The target was the PucR C-terminal helix-turn-helix domain-containing protein from Brevibacillus centrosporus.

Target sequence: MSALEYKEGFLFLVSYKDGSAGAEQKKIDYVIETINRYMQDCVIGVSSSNSLLDCGNAISQAITAVNSHSIKNSSVIYYNNLGIVRLLKLFSGHKELDQFYSDILGPILEFDQKTNQSNLFETMDCFIQNGRDFRKTAKALFLHENTIRYRVAKVQELVAPKCSSDDVLEDLSIAIKIYKLRKVEKMV

Starting minibinder: MLEFDGLNPDEDDPLRVIVIPYYDDPDETEEEKKKRREKYEKKLEKKAKENGGYFVIIAVRIKR

Backbone model:
Amino acid sequence: MSALEYKEGFLFLVSYKDGSAGAEQKKIDYVIETINRYMQDCVIGVSSSNSLLDCGNAISQAITAVNSHSIKNSSVIYYNNLGIVRLLKLFSGHKELDQFYSDILGPILEFDQKTNQSNLFETMDCFIQNGRDFRKTAKALFLHENTIRYRVAKVQELVAPKCSSDDVLEDLSIAIKIYKLRKVEKMV
Amino acid sequence: MLEFDGLNPDEDDPLRVIVIPYYDDPDETEEEKKKRREKYEKKLEKKAKENGGYFVIIAVRIKR
């Protein structure tokens, strides 16, 4: 057995008596600050609060939060803030999930590969993360706003030229989340 | 299972923190991973019952 290939981590059971939201968050923050002081470059996942005996579920929640790091772009992830990602992880490996992201991302990734100059995928990921704001996206990517507008229009054309832009962006947001979850699973 | 004293930010409601190291063993099958996970779950569940009150689980993974 090779210890050099291990991924190491810790599970913390944090118990307290005052479950009010302010008091609870204060305790969670203290533990997180302590972890960050002693453990450089870590990813932290926090379960929902539990007053009864579902510790297995809470462990699963915390681990799911850690494994969603690539989507949330944060070092501390709360299970309660995951939204749709919780459902997507339940269907991991389903053929229909794979088909969905392939149908939507396939044309985009193929275009990026063939042109070698366009980062449509990166641009759309950034655009969605910045609330579909052209100016913010241009600033984040160090590009002109017109470049962002062109790339968004190009993606619309590649994916579903006859659908509304809202529908395309909604599907794309989900497809990107699936793609990021699959990359984490393959690398582990 | 390790217990840590001294994590006590609030004297009126002291924290009790129990820490279990965990790791991925690349030689484990999915069946073996499930069994080990269940072992962790049983240990932490027992401690949660003993502590009473409220709890959260915090998972920590060190980046490569």
């Amino acid at each position: 057995m090779s210890a050099l290939e291990y991924k190491e981590g810790f599970l913390f059971l944090v118990s307290y008596k005052d479950g009010s939201a302010g008091a609870e968050q204060k305790k969670i923050d203290y533990v997180i600050e302590t972890i960050n002081r002693y453990m450089q470059d870590c990813v932290i996942g926090v379960s929902s609060s539990n007053s009864l005996l579902d510790c297995g579920n809470a462990i699963s929640q915390a681990i799911t939060a850690v494994n969603s790091h690539s989507i949330k772009n944060s070092s501390v992830i709360y299970y309660n803030n995951l939204g749709i990602v919780r459902l997507l992880k339940l269907f991991s490996g389903h053929k229909e999930l794979d088909q969905f992201y392939s149908d939507i991302l396939g044309p985009i990734l193929e275009f990026d590969q063939k042109t070698n100059q366009s980062n449509l995928f990166e641009t759309m990921d950034c655009f969605i993360q910045n609330g579909r704001d052209f100016r913010k996206t241009a600033k984040a990517l160090f590009l002109h706003e017109n470049t962002i507008r062109y790339r968004v229009a190009k993606v619309q054309e590649l994916v579903a030229p006859k659908c509304s832009s809202d529908d395309v962006l909604e599907d794309l947001s989900i497809a990107i989340k699936i793609y990021k979850l699959r990359k984490v699973e393959k690398m582990v | 299972m390790l217990e840590f004293d001294g994590l006590n930010p609030d004297e009126d409601d002291p924290l009790r923190v129990i820490v279990i190291p965990y790791y991925d063993d690349p030689d484990e099958t999915e069946e073996e991973k499930k069994k080990r996970r269940e072992k962790y779950e049983k240990k932490l569940e027992k401690k949660a019952k003993e502590n009473g009150g409220y709890f959260v689980i915090i998972a920590v993974r060190i980046k490569r």

All structures and binding effects reported here were predicted, not measured.

## Mutant 1: V17→A, E45→P

With V17→A and E45→P, the binder underperformed the starting design in silico. V17 had packed against target F12 and V14, whereas alanine only grazed target L13. P45 kept the contact with target C55, but proline may have strained the binder's helix.

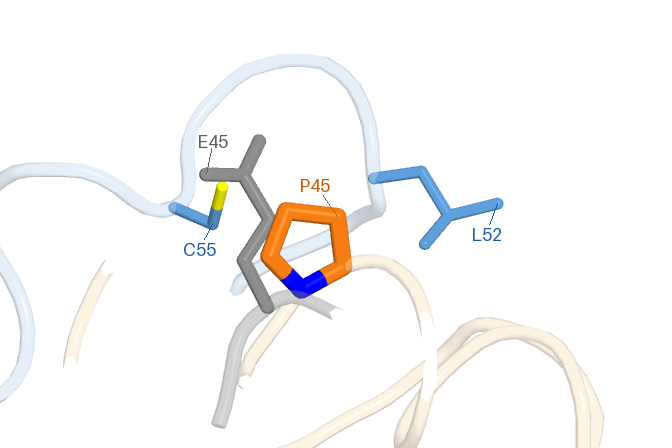
E45→P near target L52 and C55, with the old binder overlaid on the new pose, the old side chain gray, the new one orange and target residues blue. These views use one predicted model apiece and draw its polar contacts as dashes; the discussion ignores those that don't recur across predictions.

## Mutant 2: Y54→H, I57→G

Y54→H with I57→G was predicted to destabilize the complex relative to the running best, still the starting design. Both strand positions kept their backbone hydrogen bonds, but histidine lost target K17, and glycine gave up all packing against target L13, A58, I59 and A62. Strand pairing alone appeared insufficient.

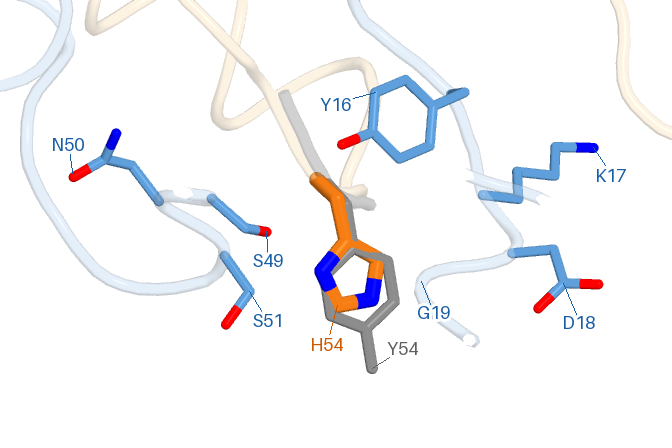
Y54→H beside target Y16, K17, G19 and S51.

## Mutant 3: E45→V, V56→S

The mutant carrying E45→V and V56→S was expected to be a weaker binder. V45 still touched target C55. Serine traded valine's packing against target V14 and S49 for hydrogen bonds to target Y16 and E24, possibly a poor exchange at a partly hydrophobic site.

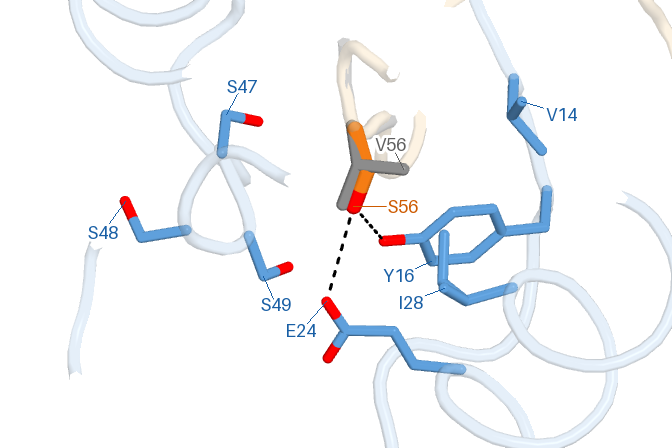
V56→S among target V14, Y16, E24, I28 and S49.

## Mutant 4: Y23→I, F55→I

Together, Y23→I and F55→I underperformed by a wide margin in silico. Binder position 23 lost its packing against target Y6. I55 retained phenylalanine's partners, target L13, N50 and C55, and added S15, so its contacts did not explain the decline.

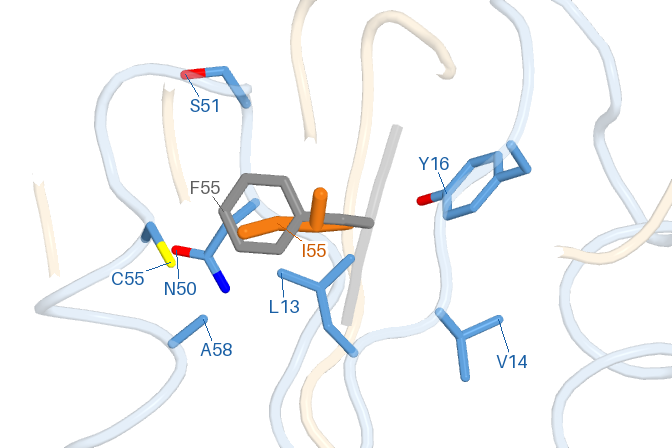
F55→I near target L13, N50 and C55.

## Mutant 5: D25→T, E45→H

Combining D25→T and E45→H gave a weaker predicted binder. Threonine lost only a glancing loop contact with target Y6, and histidine packed against target C55 as glutamate had. These small differences left the result unexplained.

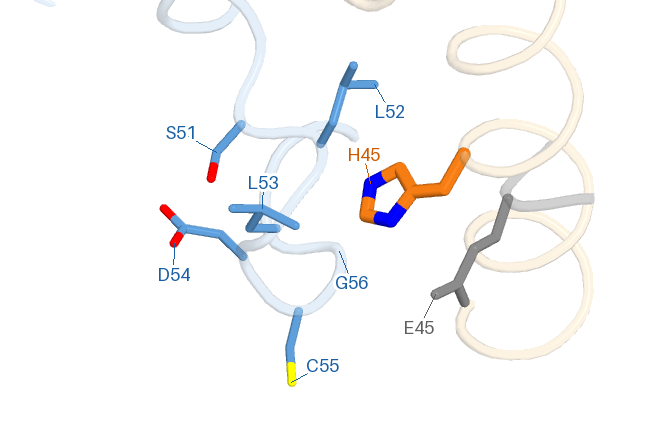
E45→H beside target L52 and C55.

## Mutant 6: D13→Y, Y22→G

D13→Y and Y22→G were predicted to destabilize the complex severely. In its binder loop, D13 had formed a salt bridge with target K27 and hydrogen bonds to the backbone of target K17 and D18; tyrosine merely packed against K27. Glycine lost Y22's packing against target F10 and L11, and its backbone paired with target E5 instead of G9. Either loss could have been costly.

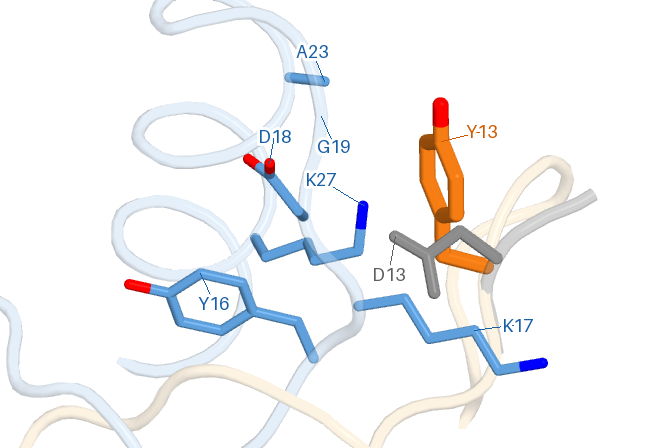
D13→Y near target K17, D18 and K27.

## Mutant 7: E41→D, K63→R

Although both conserved charge, E41→D and K63→R underperformed in silico. The shorter aspartate scarcely reached target G56 and I59 from the binder's helix. Arginine kept the backbone bond to target D41 but lost contact with C42. Reduced packing may have been responsible.

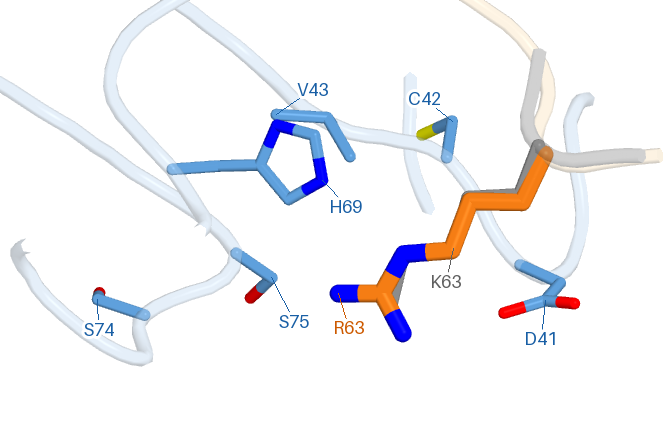
K63→R beside target D41, C42 and V43.

## Mutant 8: L15→E, R61→W

L15→E plus R61→W was expected to weaken binding. Glutamate abandoned leucine's packing against target K27 and Y30 and bonded to the backbone of target K17. Binder D13 lost its own bonds to that loop, suggesting competition between the acidic side chains. Tryptophan gained target K7 and H69 but lost arginine's hydrogen bond to N67.

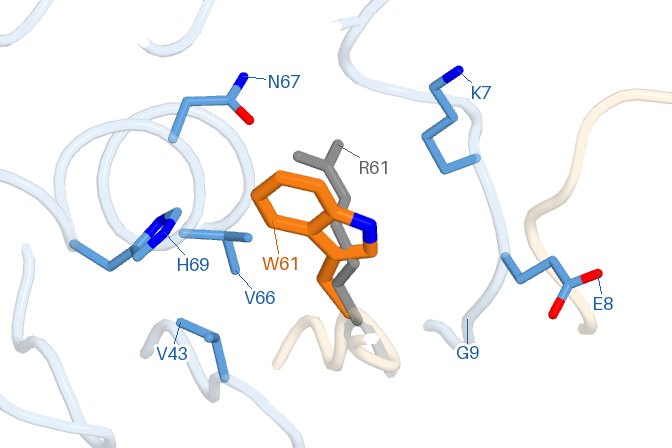
R61→W among target K7, V66, N67 and H69.

## Mutant 9: I18→L, I58→F

The I18→L, I58→F mutant outperformed the starting design in silico and became the running best. L18 reproduced isoleucine's contacts with target L13. Phenylalanine kept target V14, V31 and V46 and also reached F12, I28, I32 and I44. The larger ring probably filled this hydrophobic pocket more completely, although neither substitution was tested alone.

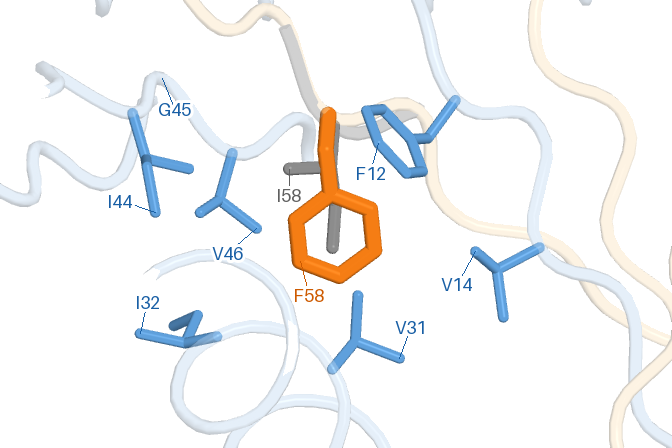
I58→F among target F12, V14, V31, I32, I44 and V46.

## Mutant 10: L44→M, A59→L

Added to mutant 9, L44→M and A59→L were predicted to stabilize the complex further and were carried forward. Flexible methionine extended the binder helix's packing from target L11 and I59 to L13 and C55. Leucine retained alanine's partners, target A62, I63 and V66, and added L11. Binder R37 also gained hydrogen bonds to target S60 and the G56 backbone. Fuller nonpolar packing around target L11 plausibly contributed.

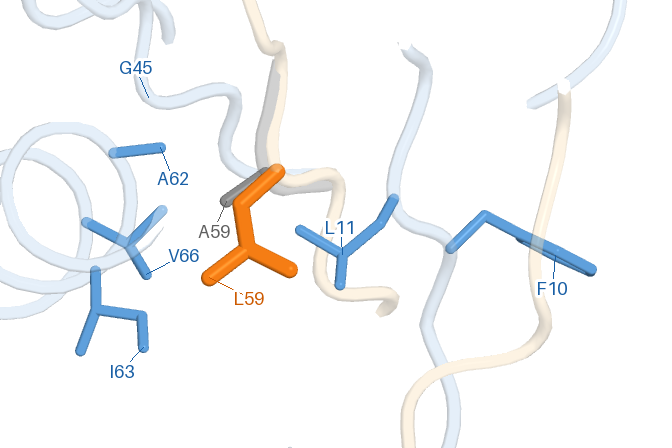
A59→L among target L11, A62, I63 and V66.

## Mutant 11: L18→P, E45→Y

L18→P with E45→Y fell far behind the new running best in silico. No reliable bound arrangement emerged, so new contacts could not be assigned. Proline lacks a backbone amide hydrogen and may have disrupted the strand pairing between binder L18 and target L13.

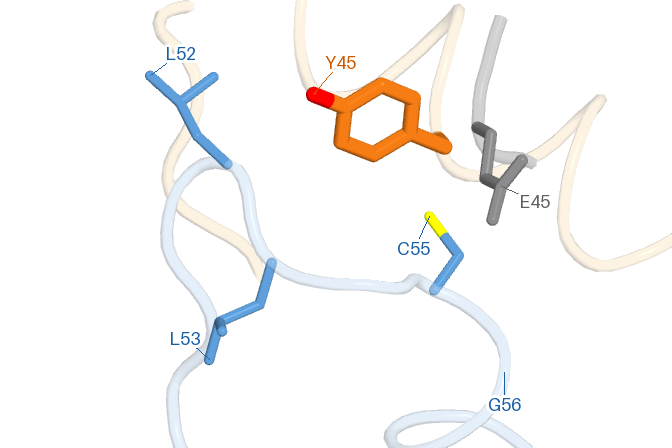
E45→Y near target L52, L53, C55 and G56, in an uncertain pose.

## Mutant 12: P9→F, E41→D

P9→F and E41→D produced a much weaker predicted binder. Phenylalanine kept target Y30 but exchanged K27 for K26, while aspartate touched target G56 and I59. Binder R37 lost its hydrogen bonds and packing with the target. That loss, or a looser binder loop without proline, may have mattered.

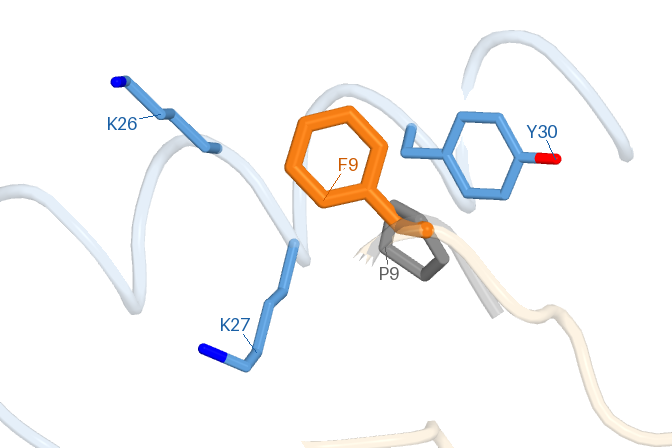
P9→F beside target K26, K27 and Y30.

## Mutant 13: Y22→L, F55→A

Y22→L and F55→A left predicted binding about unchanged and were not retained. Leucine preserved the packing against target F10 and L11 and added G9. Alanine kept the backbone bond to target N50 but shed all of phenylalanine's packing, including target L13, L52 and C55. Either that packing was dispensable or L22 compensated.

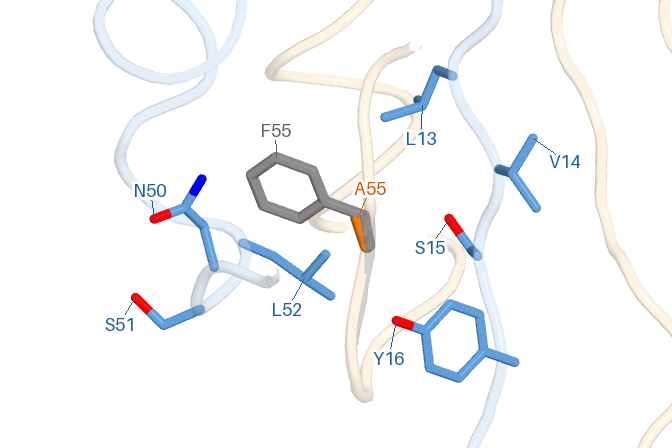
F55→A near target L13, S15, N50 and L52.

## Mutant 14: V19→W, A48→W

Introducing V19→W and A48→W was predicted to destabilize the complex greatly. W19 reached only valine's partners, target F10 and F12, and W48 touched target L52 instead of L13. Binder L18 also lost its packing against L13, and binder R37 lost its hydrogen bonds. The bulky rings may have crowded the interface.

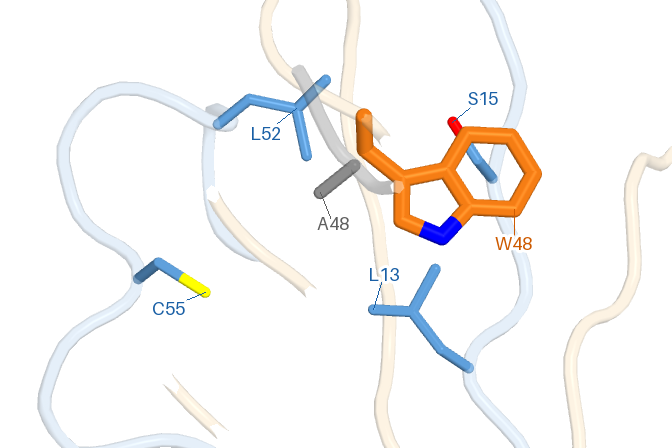
A48→W near target L13 and L52.

## Mutant 15: D13→T, V60→T

The D13→T, V60→T mutant was expected to be a far weaker binder, and its pose shifted. T13 replaced the salt bridge and bonds to target K17 and D18 with a hydrogen bond to target S20. T60 left valine's site among target F12, I35, C42 and I44, and its backbone paired with V43 instead of F10. A hydroxyl probably suited that nonpolar site poorly, though the two effects could not be separated.

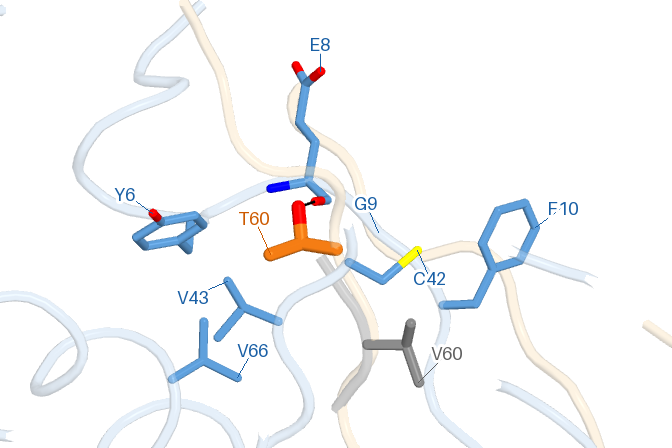
V60→T near target Y6, E8, F10, C42 and V43.

## Final design and target preferences

Mutant 10 was the best overall, carrying I18→L, L44→M, I58→F and A59→L. It far outperformed the starting design in silico, with a confidently predicted interface.

Final sequence: MLEFDGLNPDEDDPLRVLVIPYYDDPDETEEEKKKRREKYEKKMEKKAKENGGYFVIFLVRIKR

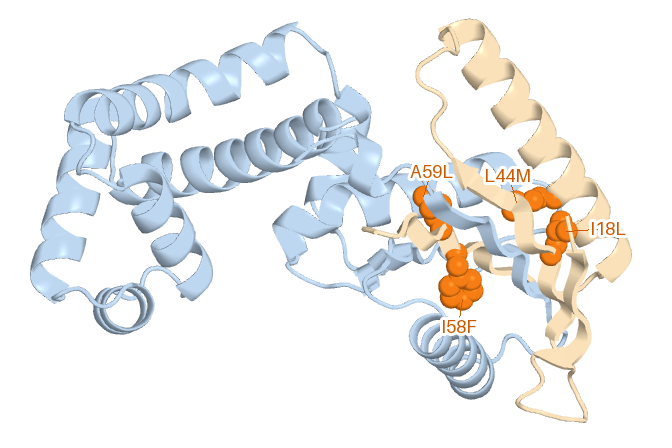
The final complex, with the target pale blue, the binder pale orange and side chains that differ from the start shown as orange spheres.

The predictions favored a binder whose strands, at positions 16–22 and 54–62, paired backbone to backbone with the target and carried well-fitted hydrophobic side chains. Binder F58 occupied the pocket around target V14, V31 and V46, while M44 and L59 met target L11 and the helix spanning C55–V66. The best design also kept aliphatic residues at binder positions 17, 18, 19, 56, 57 and 60, and aspartate at 13 to engage target K27 and the K17–D18 backbone. Binder F55 appeared replaceable by alanine, at least alongside L22.

Because substitutions came in pairs, the cautions are inferences. The predictions disfavored proline or glycine within the paired strands, polar residues at binder positions 56 and 60, tryptophan at 19 and 48, and removal of D13. Every mutant that replaced binder E41 or E45 also underperformed, although the contacts did not fully explain why.